# Antibody interface replacements against a DUF2188 domain-containing protein

The target was a DUF2188 domain-containing protein: MSNKERKIYHVTKDGDQWKVKSPSNQRASGRHEKKQQAIEQARDLAKSQDFSQVIVHGLDGRIQNEWTYGKDPYPPKG

Starting Fv, with heavy chain (HC) and light chain (LC) each numbered sequentially: VH: QVQLVQSGSEVKKPGASVTVSCKASGYTFTRNLIHWVRQAPGQGLEWIGWIYPPDGFVNYGQKFEDRVSMTRETSISTAYMELRSLRSDDTAVYYCLTYPVERGRLRDYWGQGTLVTVSS VL: DIQMTQSPSTLSASVGDRVTITCRASQTVNNYLAWYQQKPGKAPNILIYKASNLANGVPARFSGGGSGTEFTLTISGLQPDDFATYYCQQYDSLPLTFGQGTKVEIK

Predicted structure:
Amino acid sequence: MSNKERKIYHVTKDGDQWKVKSPSNQRASGRHEKKQQAIEQARDLAKSQDFSQVIVHGLDGRIQNEWTYGKDPYPPKG
Amino acid sequence: QVQLVQSGSEVKKPGASVTVSCKASGYTFTRNLIHWVRQAPGQGLEWIGWIYPPDGFVNYGQKFEDRVSMTRETSISTAYMELRSLRSDDTAVYYCLTYPVERGRLRDYWGQGTLVTVSS
Amino acid sequence: DIQMTQSPSTLSASVGDRVTITCRASQTVNNYLAWYQQKPGKAPNILIYKASNLANGVPARFSGGGSGTEFTLTISGLQPDDFATYYCQQYDSLPLTFGQGTKVEIK
């Protein structure tokens, strides 16, 4: 049963800005003019969590970048 | 072989809601976004939104944000799109699609489409 | 929203012709531009991604060009299977947006 074990911060380009958001939050964690600024915020937020990821989405459906912080108690099954 | 199988066609009245399902097989459901796109009869394509199955992260087109909900059930590799407060101009074929990670060149996989007809 | 405008809306061509479809974005989309083909009664399928890369299984007679705000799809040596509607789509920023389509018809 996977539950609460992983906080994921998503980085997406929304209009002219790069948005940082997690589904567990009602509001975006930040909006930035530059991609790298959004990545830096997302990674800083993730590092403060017990187990977390940062995912930069390519809007073609591919993940452009991914970072994982802490220990994954339920490794991906496939 | 990657396959997306959608639920069957629906006829609805204005003001109702519809949910279209999209069952995926042949690839890792939890590593790929599912997009939803619609096409009104004789018209072009319109992006509705996408969902990231592992945590349910969604992004909706602004036009749909107040009326659409996208969810998934990872245990059965199925995505869902609900559209509420239907209007006649929501009549369209609704597609799910994905771009599974594969070696080499990109490929898309689309569901067969679900016709939703909204009429009095 | 980034508006995508295709031209022409319809073109008539013969088997063997070279055809070019143009797509213009209302602001730069860098090279995050895809082309799709759709036949009547069927779902679309991707032909080109990242402006010029052939998608898996797409014949070499299809090619993409351009960057920024101006893009082209070229079909060299049109085949009977190529009479269809073509859509460009930007995926540089949300929301994803499509062009209005270009129908390629038999002359």

All structures and binding effects described here were predicted by computation, and none was measured.

## The HC CDR-H2 face and its neighbours

The first mutant, HC F57N/L106M, was predicted to be severely damaging. HC Phe57 had rested against target His10, Lys21 and Pro23, and HC Leu106 against target Arg62. The mutant could not be placed reliably on the target. Exchanging a broad ring for a small amide plausibly cost nonpolar packing, although the two replacements were not separated. The starting Fv remained the working design.

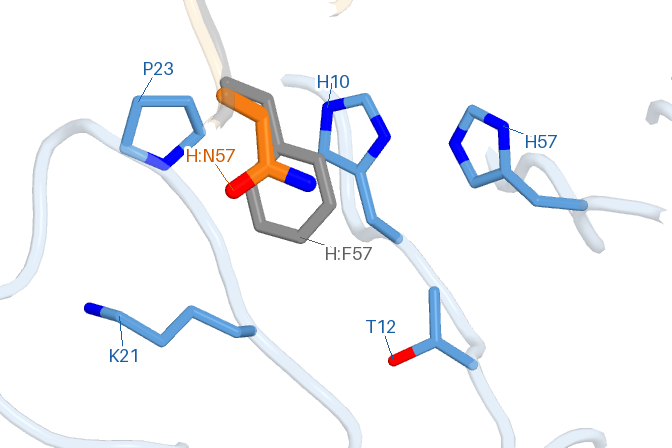
HC F57N laid onto the earlier pose near target His10, Lys21 and Pro23, with the old side chain gray, the new one orange and target residues blue. Only one of the repeated predictions is pictured each time, with dashes for its possible hydrogen bonds; only those that persist from model to model count as bonds in the text.

HC D55F with LC Y91L/L96Y came out far behind in the prediction. HC Asp55 had hydrogen-bonded to target His10 beside Ile8 and Pro23. LC Tyr91 had covered target Leu59 and Asp60, with LC Leu96 also meeting that leucine. No dependable complex emerged. Phenylalanine could not supply the aspartate's hydrogen bond, though either LC replacement might also have contributed.

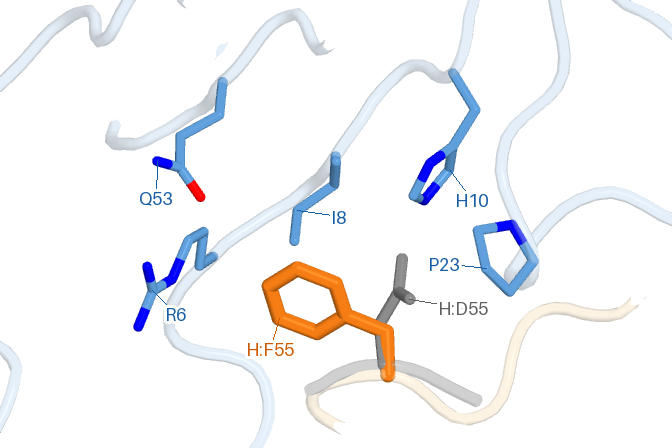
HC D55F overlaid on the earlier pose, with target Ile8, His10 and Pro23.

HC L33S/Y52F was predicted to be advantageous and became the working design. In CDR-H1, HC Leu33 had only packed against target Gly61, whereas serine kept that contact and hydrogen-bonded to the glycine's backbone. HC Phe52 retained the tyrosine's contacts with target His10, Ile55 and His57 and added Ile63. A small hydroxyl group seemed suited to the accessible loop backbone, and a plain ring to the isoleucines, but neither could be credited alone.

Elsewhere, HC Arg31 gained a salt bridge with target Glu66, and HC His35 met target Asp60 and hydrogen-bonded to its backbone. HC Asn59 lost its hydrogen bond to target Lys19, and packing fell away between HC Tyr99 and target Asp60 and between LC Tyr91 and target Leu59.

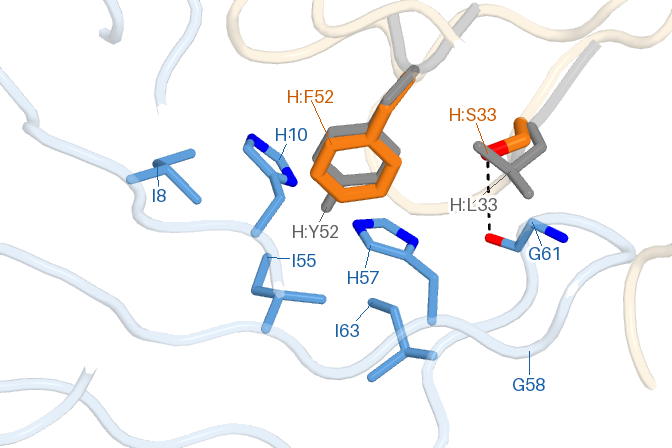
HC L33S/Y52F with target His10, Ile55, His57, Gly61 and Ile63.

For HC F52S/P54G, the predicted effect was strongly damaging. HC Phe52 had spanned target His10, Ile55, His57 and Ile63, while HC Pro54 only grazed target Ile8. The mutant had no trustworthy pose. Serine probably left the ring's site unfilled, and glycine may have loosened the loop.

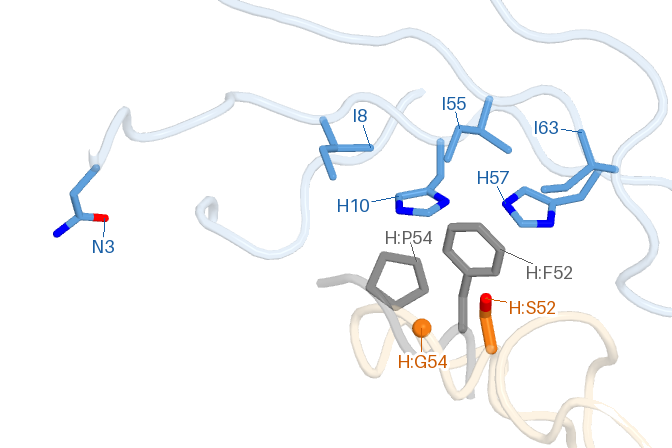
HC F52S/P54G among target Ile8, His10, Ile55, His57 and Ile63.

## Prolines in the HC loops

HC P100L came out behind the working design in the prediction. Neither proline nor leucine at this CDR-H3 position held a consistent contact with the target, so the contacts did not explain the result.

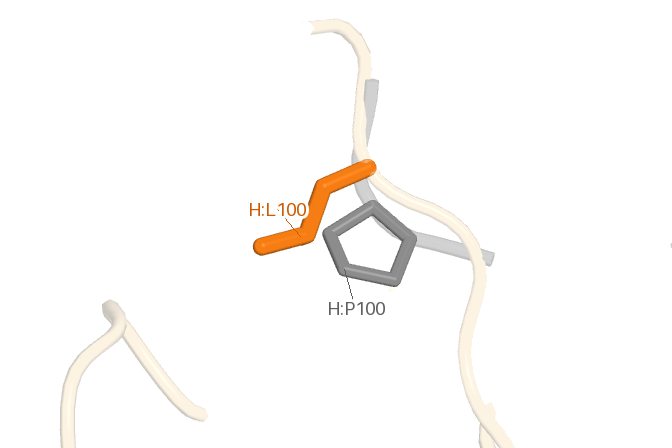
HC P100L, with no target residue near enough to draw.

HC P54L came out far ahead in the prediction and was carried forward. Where the CDR-H2 proline had merely brushed target Ile8, leucine packed against it. As the only replacement, it accounted for the gain, probably because its longer nonpolar side chain buried more of that strand isoleucine.

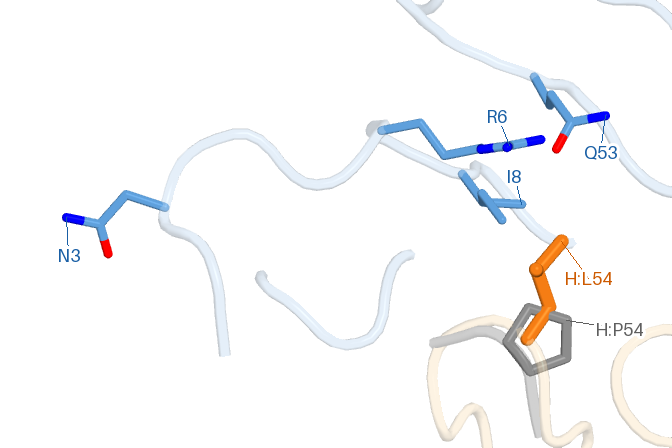
HC P54L beside target Asn3, Arg6, Ile8 and Gln53.

## The target's strands and Gly61 loop

HC R31H/L54F/D55Y was predicted to be heavily damaging. Beforehand, HC Arg31 had paired with target Glu66, HC Leu54 had lain against target Ile8, and HC Asp55 had hydrogen-bonded to target His10. The new contacts could not be modelled with confidence. Histidine, shorter and mostly neutral, was probably a poor substitute in the salt bridge, and the adjacent new rings may have crowded the strand.

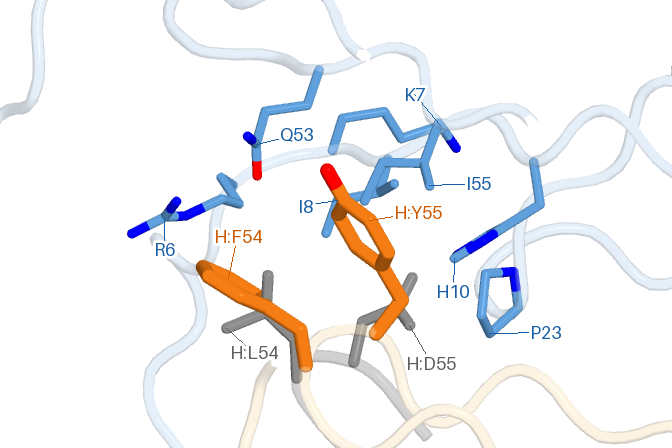
HC L54F/D55Y superimposed on the earlier pose, near target Ile8, His10 and Pro23.

The mutant combining HC S33I with LC Y91L fell behind in the prediction. HC Ile33 still touched target Gly61 but lacked serine's hydrogen bond to its backbone. LC Leu91 packed against target Asp60, where tyrosine had only skimmed target Leu59. HC Tyr99 also lost its packing with target Arg62, and LC Asp92 its backbone hydrogen bond to target Lys13. The missing serine hydroxyl was a plausible cause, though it was not isolated.

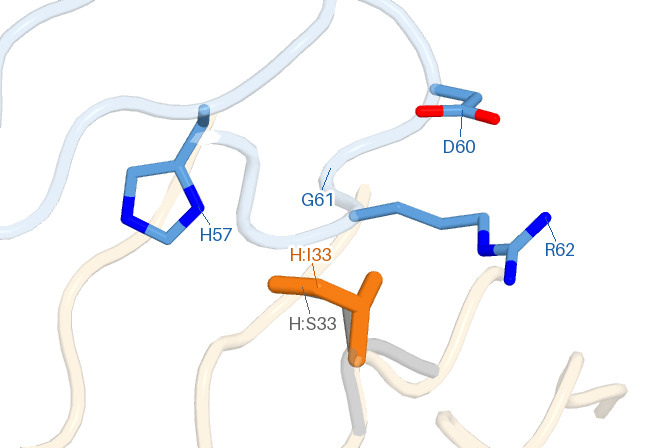
HC S33I with target His57, Asp60, Gly61 and Arg62.

With HC R31N/D55E/R107G, the design came out far behind in the prediction. HC Arg31 had formed the salt bridge to target Glu66, HC Asp55 had fitted among target Ile8, His10 and Pro23, and HC Arg107 had no lasting target contact. No reliable arrangement was found. Asparagine removed a positive charge, glutamate may have overreached the histidine, and glycine could have made CDR-H3 more flexible.

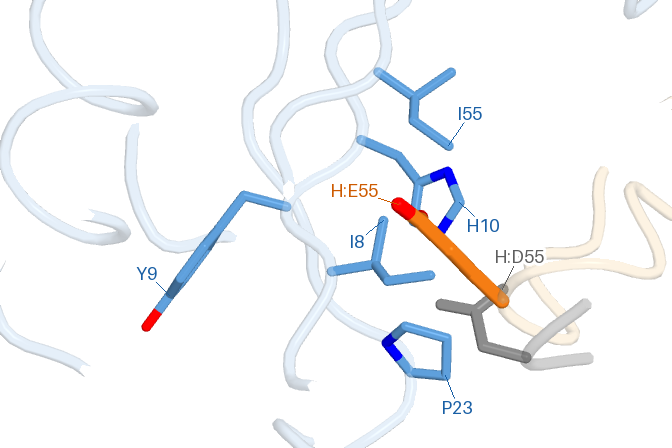
HC D55E set onto the earlier pose, with target Ile8, His10 and Pro23.

HC D55L alone was predicted to be severely damaging. The aspartate had packed against target Ile8, His10 and Pro23 while hydrogen-bonding to the histidine, and with leucine the antibody's placement became uncertain. Because leucine is similar in size but nonpolar, the carboxylate appeared to matter. This fitted the earlier mutants carrying phenylalanine or tyrosine there, while the glutamate mutant hinted that length mattered too.

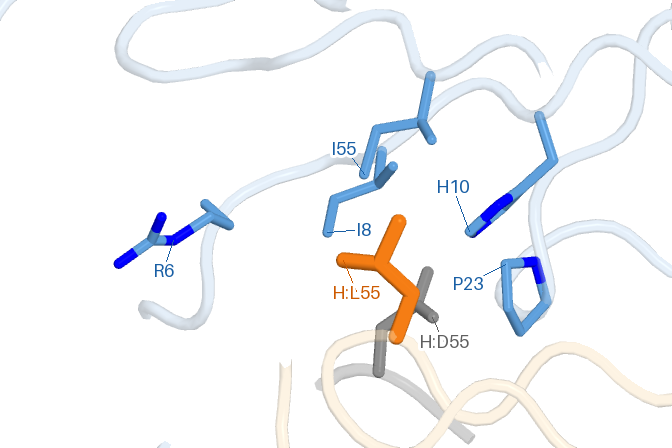
HC D55L laid onto the earlier pose, beside target Ile8, His10 and Pro23.

HC W50T/F57N plus LC L96D finished far behind in the prediction. HC Trp50 had covered target Thr12, His57 and Gly61 and hydrogen-bonded to the backbone of target Leu59. HC Phe57 had lain across target His10, Thr12, Lys21 and Pro23. The mutant gave no convincing complex. Losing both rings probably removed much of the packing surface, and LC Asp96 put a charge where leucine had lightly touched the nonpolar target Leu59.

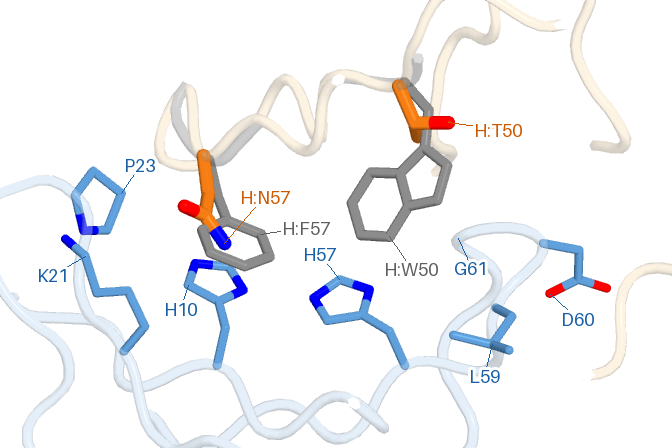
HC W50T/F57N overlaid on the earlier pose, with target His10, Lys21, Pro23, His57, Leu59 and Gly61.

HC F52I/D55L together with LC L96D was predicted to be highly damaging. It removed the ring lying on target His10, Ile55, His57 and Ile63 and the carboxylate bonded to target His10, and again introduced a charge near target Leu59. Its pose was unresolved. HC D55L had sufficed for a large predicted loss, so little could be inferred about the other replacements.

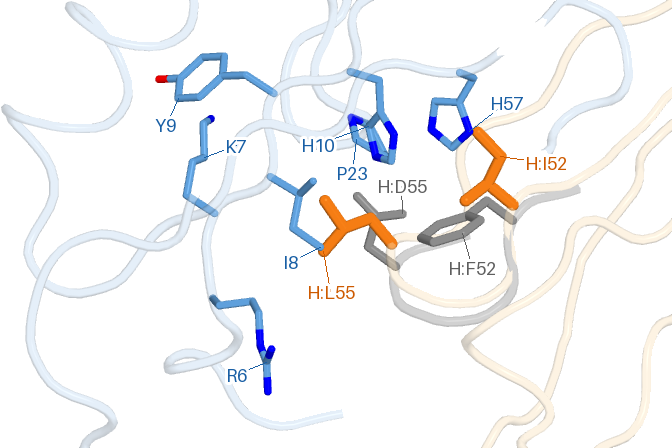
HC F52I/D55L placed on the earlier pose, near target Ile8, His10, Pro23 and His57.

HC S33M/P100S trailed the working design in the prediction. HC Met33 touched target His57 and Gly61 but lost the hydrogen bond to the glycine, and HC Ser100 lacked proline's faint contact with target Arg62. HC Trp50 lost its packing with target His57 and Gly61 and its hydrogen bond to target Leu59. In exchange, it and LC Tyr91 packed against that leucine, and HC Tyr99 against target Asp60. Methionine may have displaced the tryptophan, although a contribution from HC P100S could not be excluded.

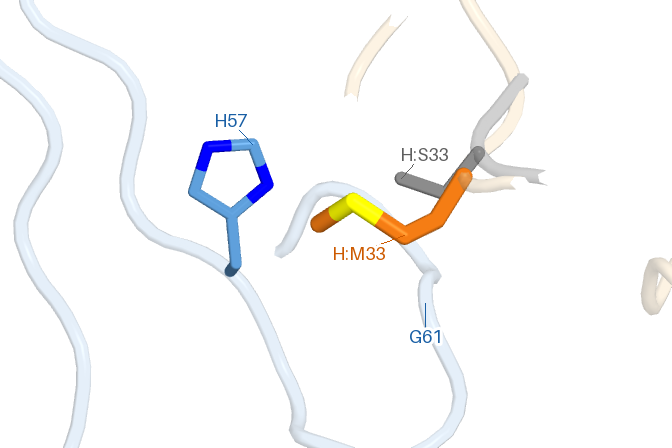
HC S33M next to target His57 and Gly61.

## The LC loops and HC CDR-H3

LC L33A/Y91L/S93N was predicted to be advantageous, and all three replacements entered the working design. LC residue 33, in CDR-L1, had no stable target contact before or after. In CDR-L3, LC Leu91 traded tyrosine's glancing contact with target Leu59 for packing against target Asp60. LC Asn93 brushed target Gly15 as well as the Leu59 that serine had grazed. Leucine may have fitted the target loop better, but it had also appeared in two mutants that fell behind and was never tested alone.

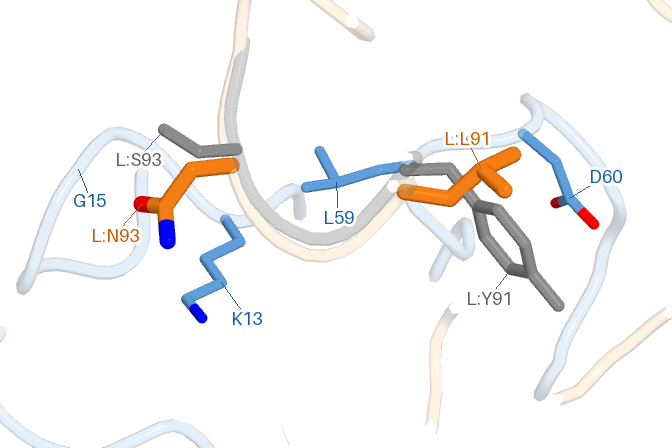
LC Y91L/S93N with target Lys13, Gly15, Leu59 and Asp60.

HC P100L with LC N31T was predicted to be tolerated, coming out about level, and was not kept. The HC proline's slight contact with target Arg62 disappeared, as did the backbone hydrogen bond between HC Tyr99 and that arginine. LC residue 31 held no regular target contact in either form. The contacts did not show why HC P100L had fared worse alone in an earlier design.

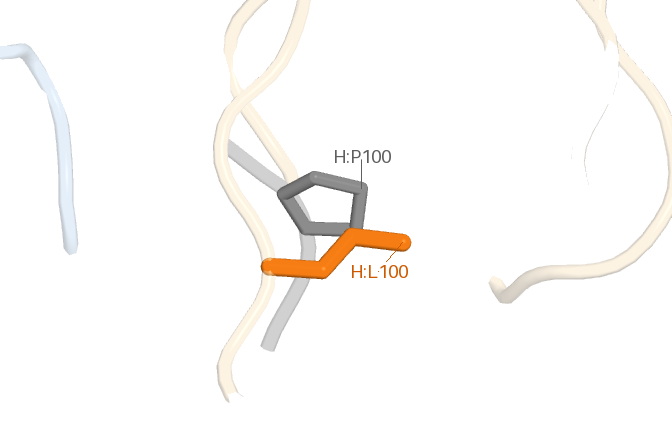
HC P100L, without any target residue close enough to show.

HC V101I made essentially no difference in the prediction, and the working design stayed unchanged. Valine and isoleucine both only skimmed target Arg62, so the extra carbon apparently found little to bury.

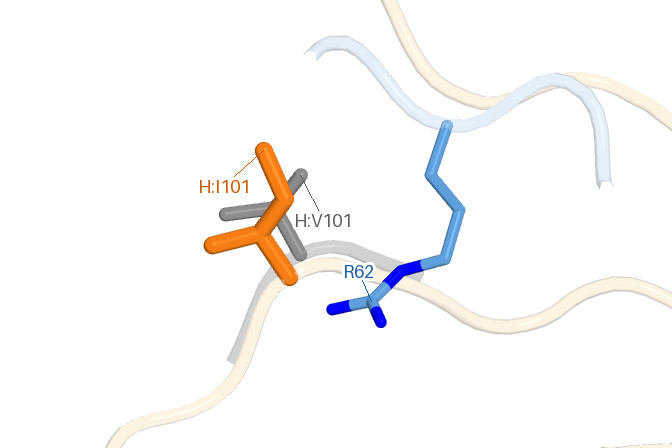
HC V101I near target Arg62.

## The interface as a whole

The best design carried HC L33S/Y52F/P54L and LC L33A/Y91L/S93N. It came out far ahead of the starting Fv in the prediction, with a confidently modelled interface.

Its sequence was: VH: QVQLVQSGSEVKKPGASVTVSCKASGYTFTRNSIHWVRQAPGQGLEWIGWIFPLDGFVNYGQKFEDRVSMTRETSISTAYMELRSLRSDDTAVYYCLTYPVERGRLRDYWGQGTLVTVSS VL: DIQMTQSPSTLSASVGDRVTITCRASQTVNNYAAWYQQKPGKAPNILIYKASNLANGVPARFSGGGSGTEFTLTISGLQPDDFATYYCQQLDNLPLTFGQGTKVEIK

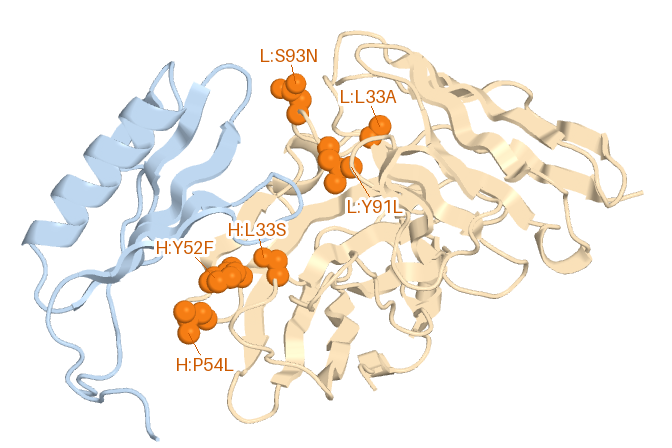
The whole final complex, with the target pale blue, the binder pale orange and side chains that differ from the start as orange spheres.

The predictions favored aromatic residues at HC Trp50, Phe52 and Phe57 over the target strands around His10 and His57, with a nonpolar HC Leu54 reaching target Ile8. Within that patch, they favored the short carboxylate of HC Asp55, hydrogen-bonded to target His10. The evidence was cleanest for HC positions 54 and 55, each changed alone, whereas the rings were changed only in combinations.

Along target Leu59 to Arg62, the preferred models bonded to the backbone through a small, polar HC Ser33, together with HC His35 and Trp50. HC Tyr99 and Leu106 lay against target Arg62, and LC Leu91, Leu94 and Leu96 lined target Leu59 and Asp60. Complementary charges completed the site, with HC Arg31 facing target Glu66 and LC Asp92 facing target Lys13.

The predictions argued most directly against a nonpolar substitute for HC Asp55. More tentatively, they disfavored shrinking the CDR-H2 rings, putting a bulky nonpolar residue at HC position 33, removing the charge of HC Arg31, or placing an acid beside target Leu59.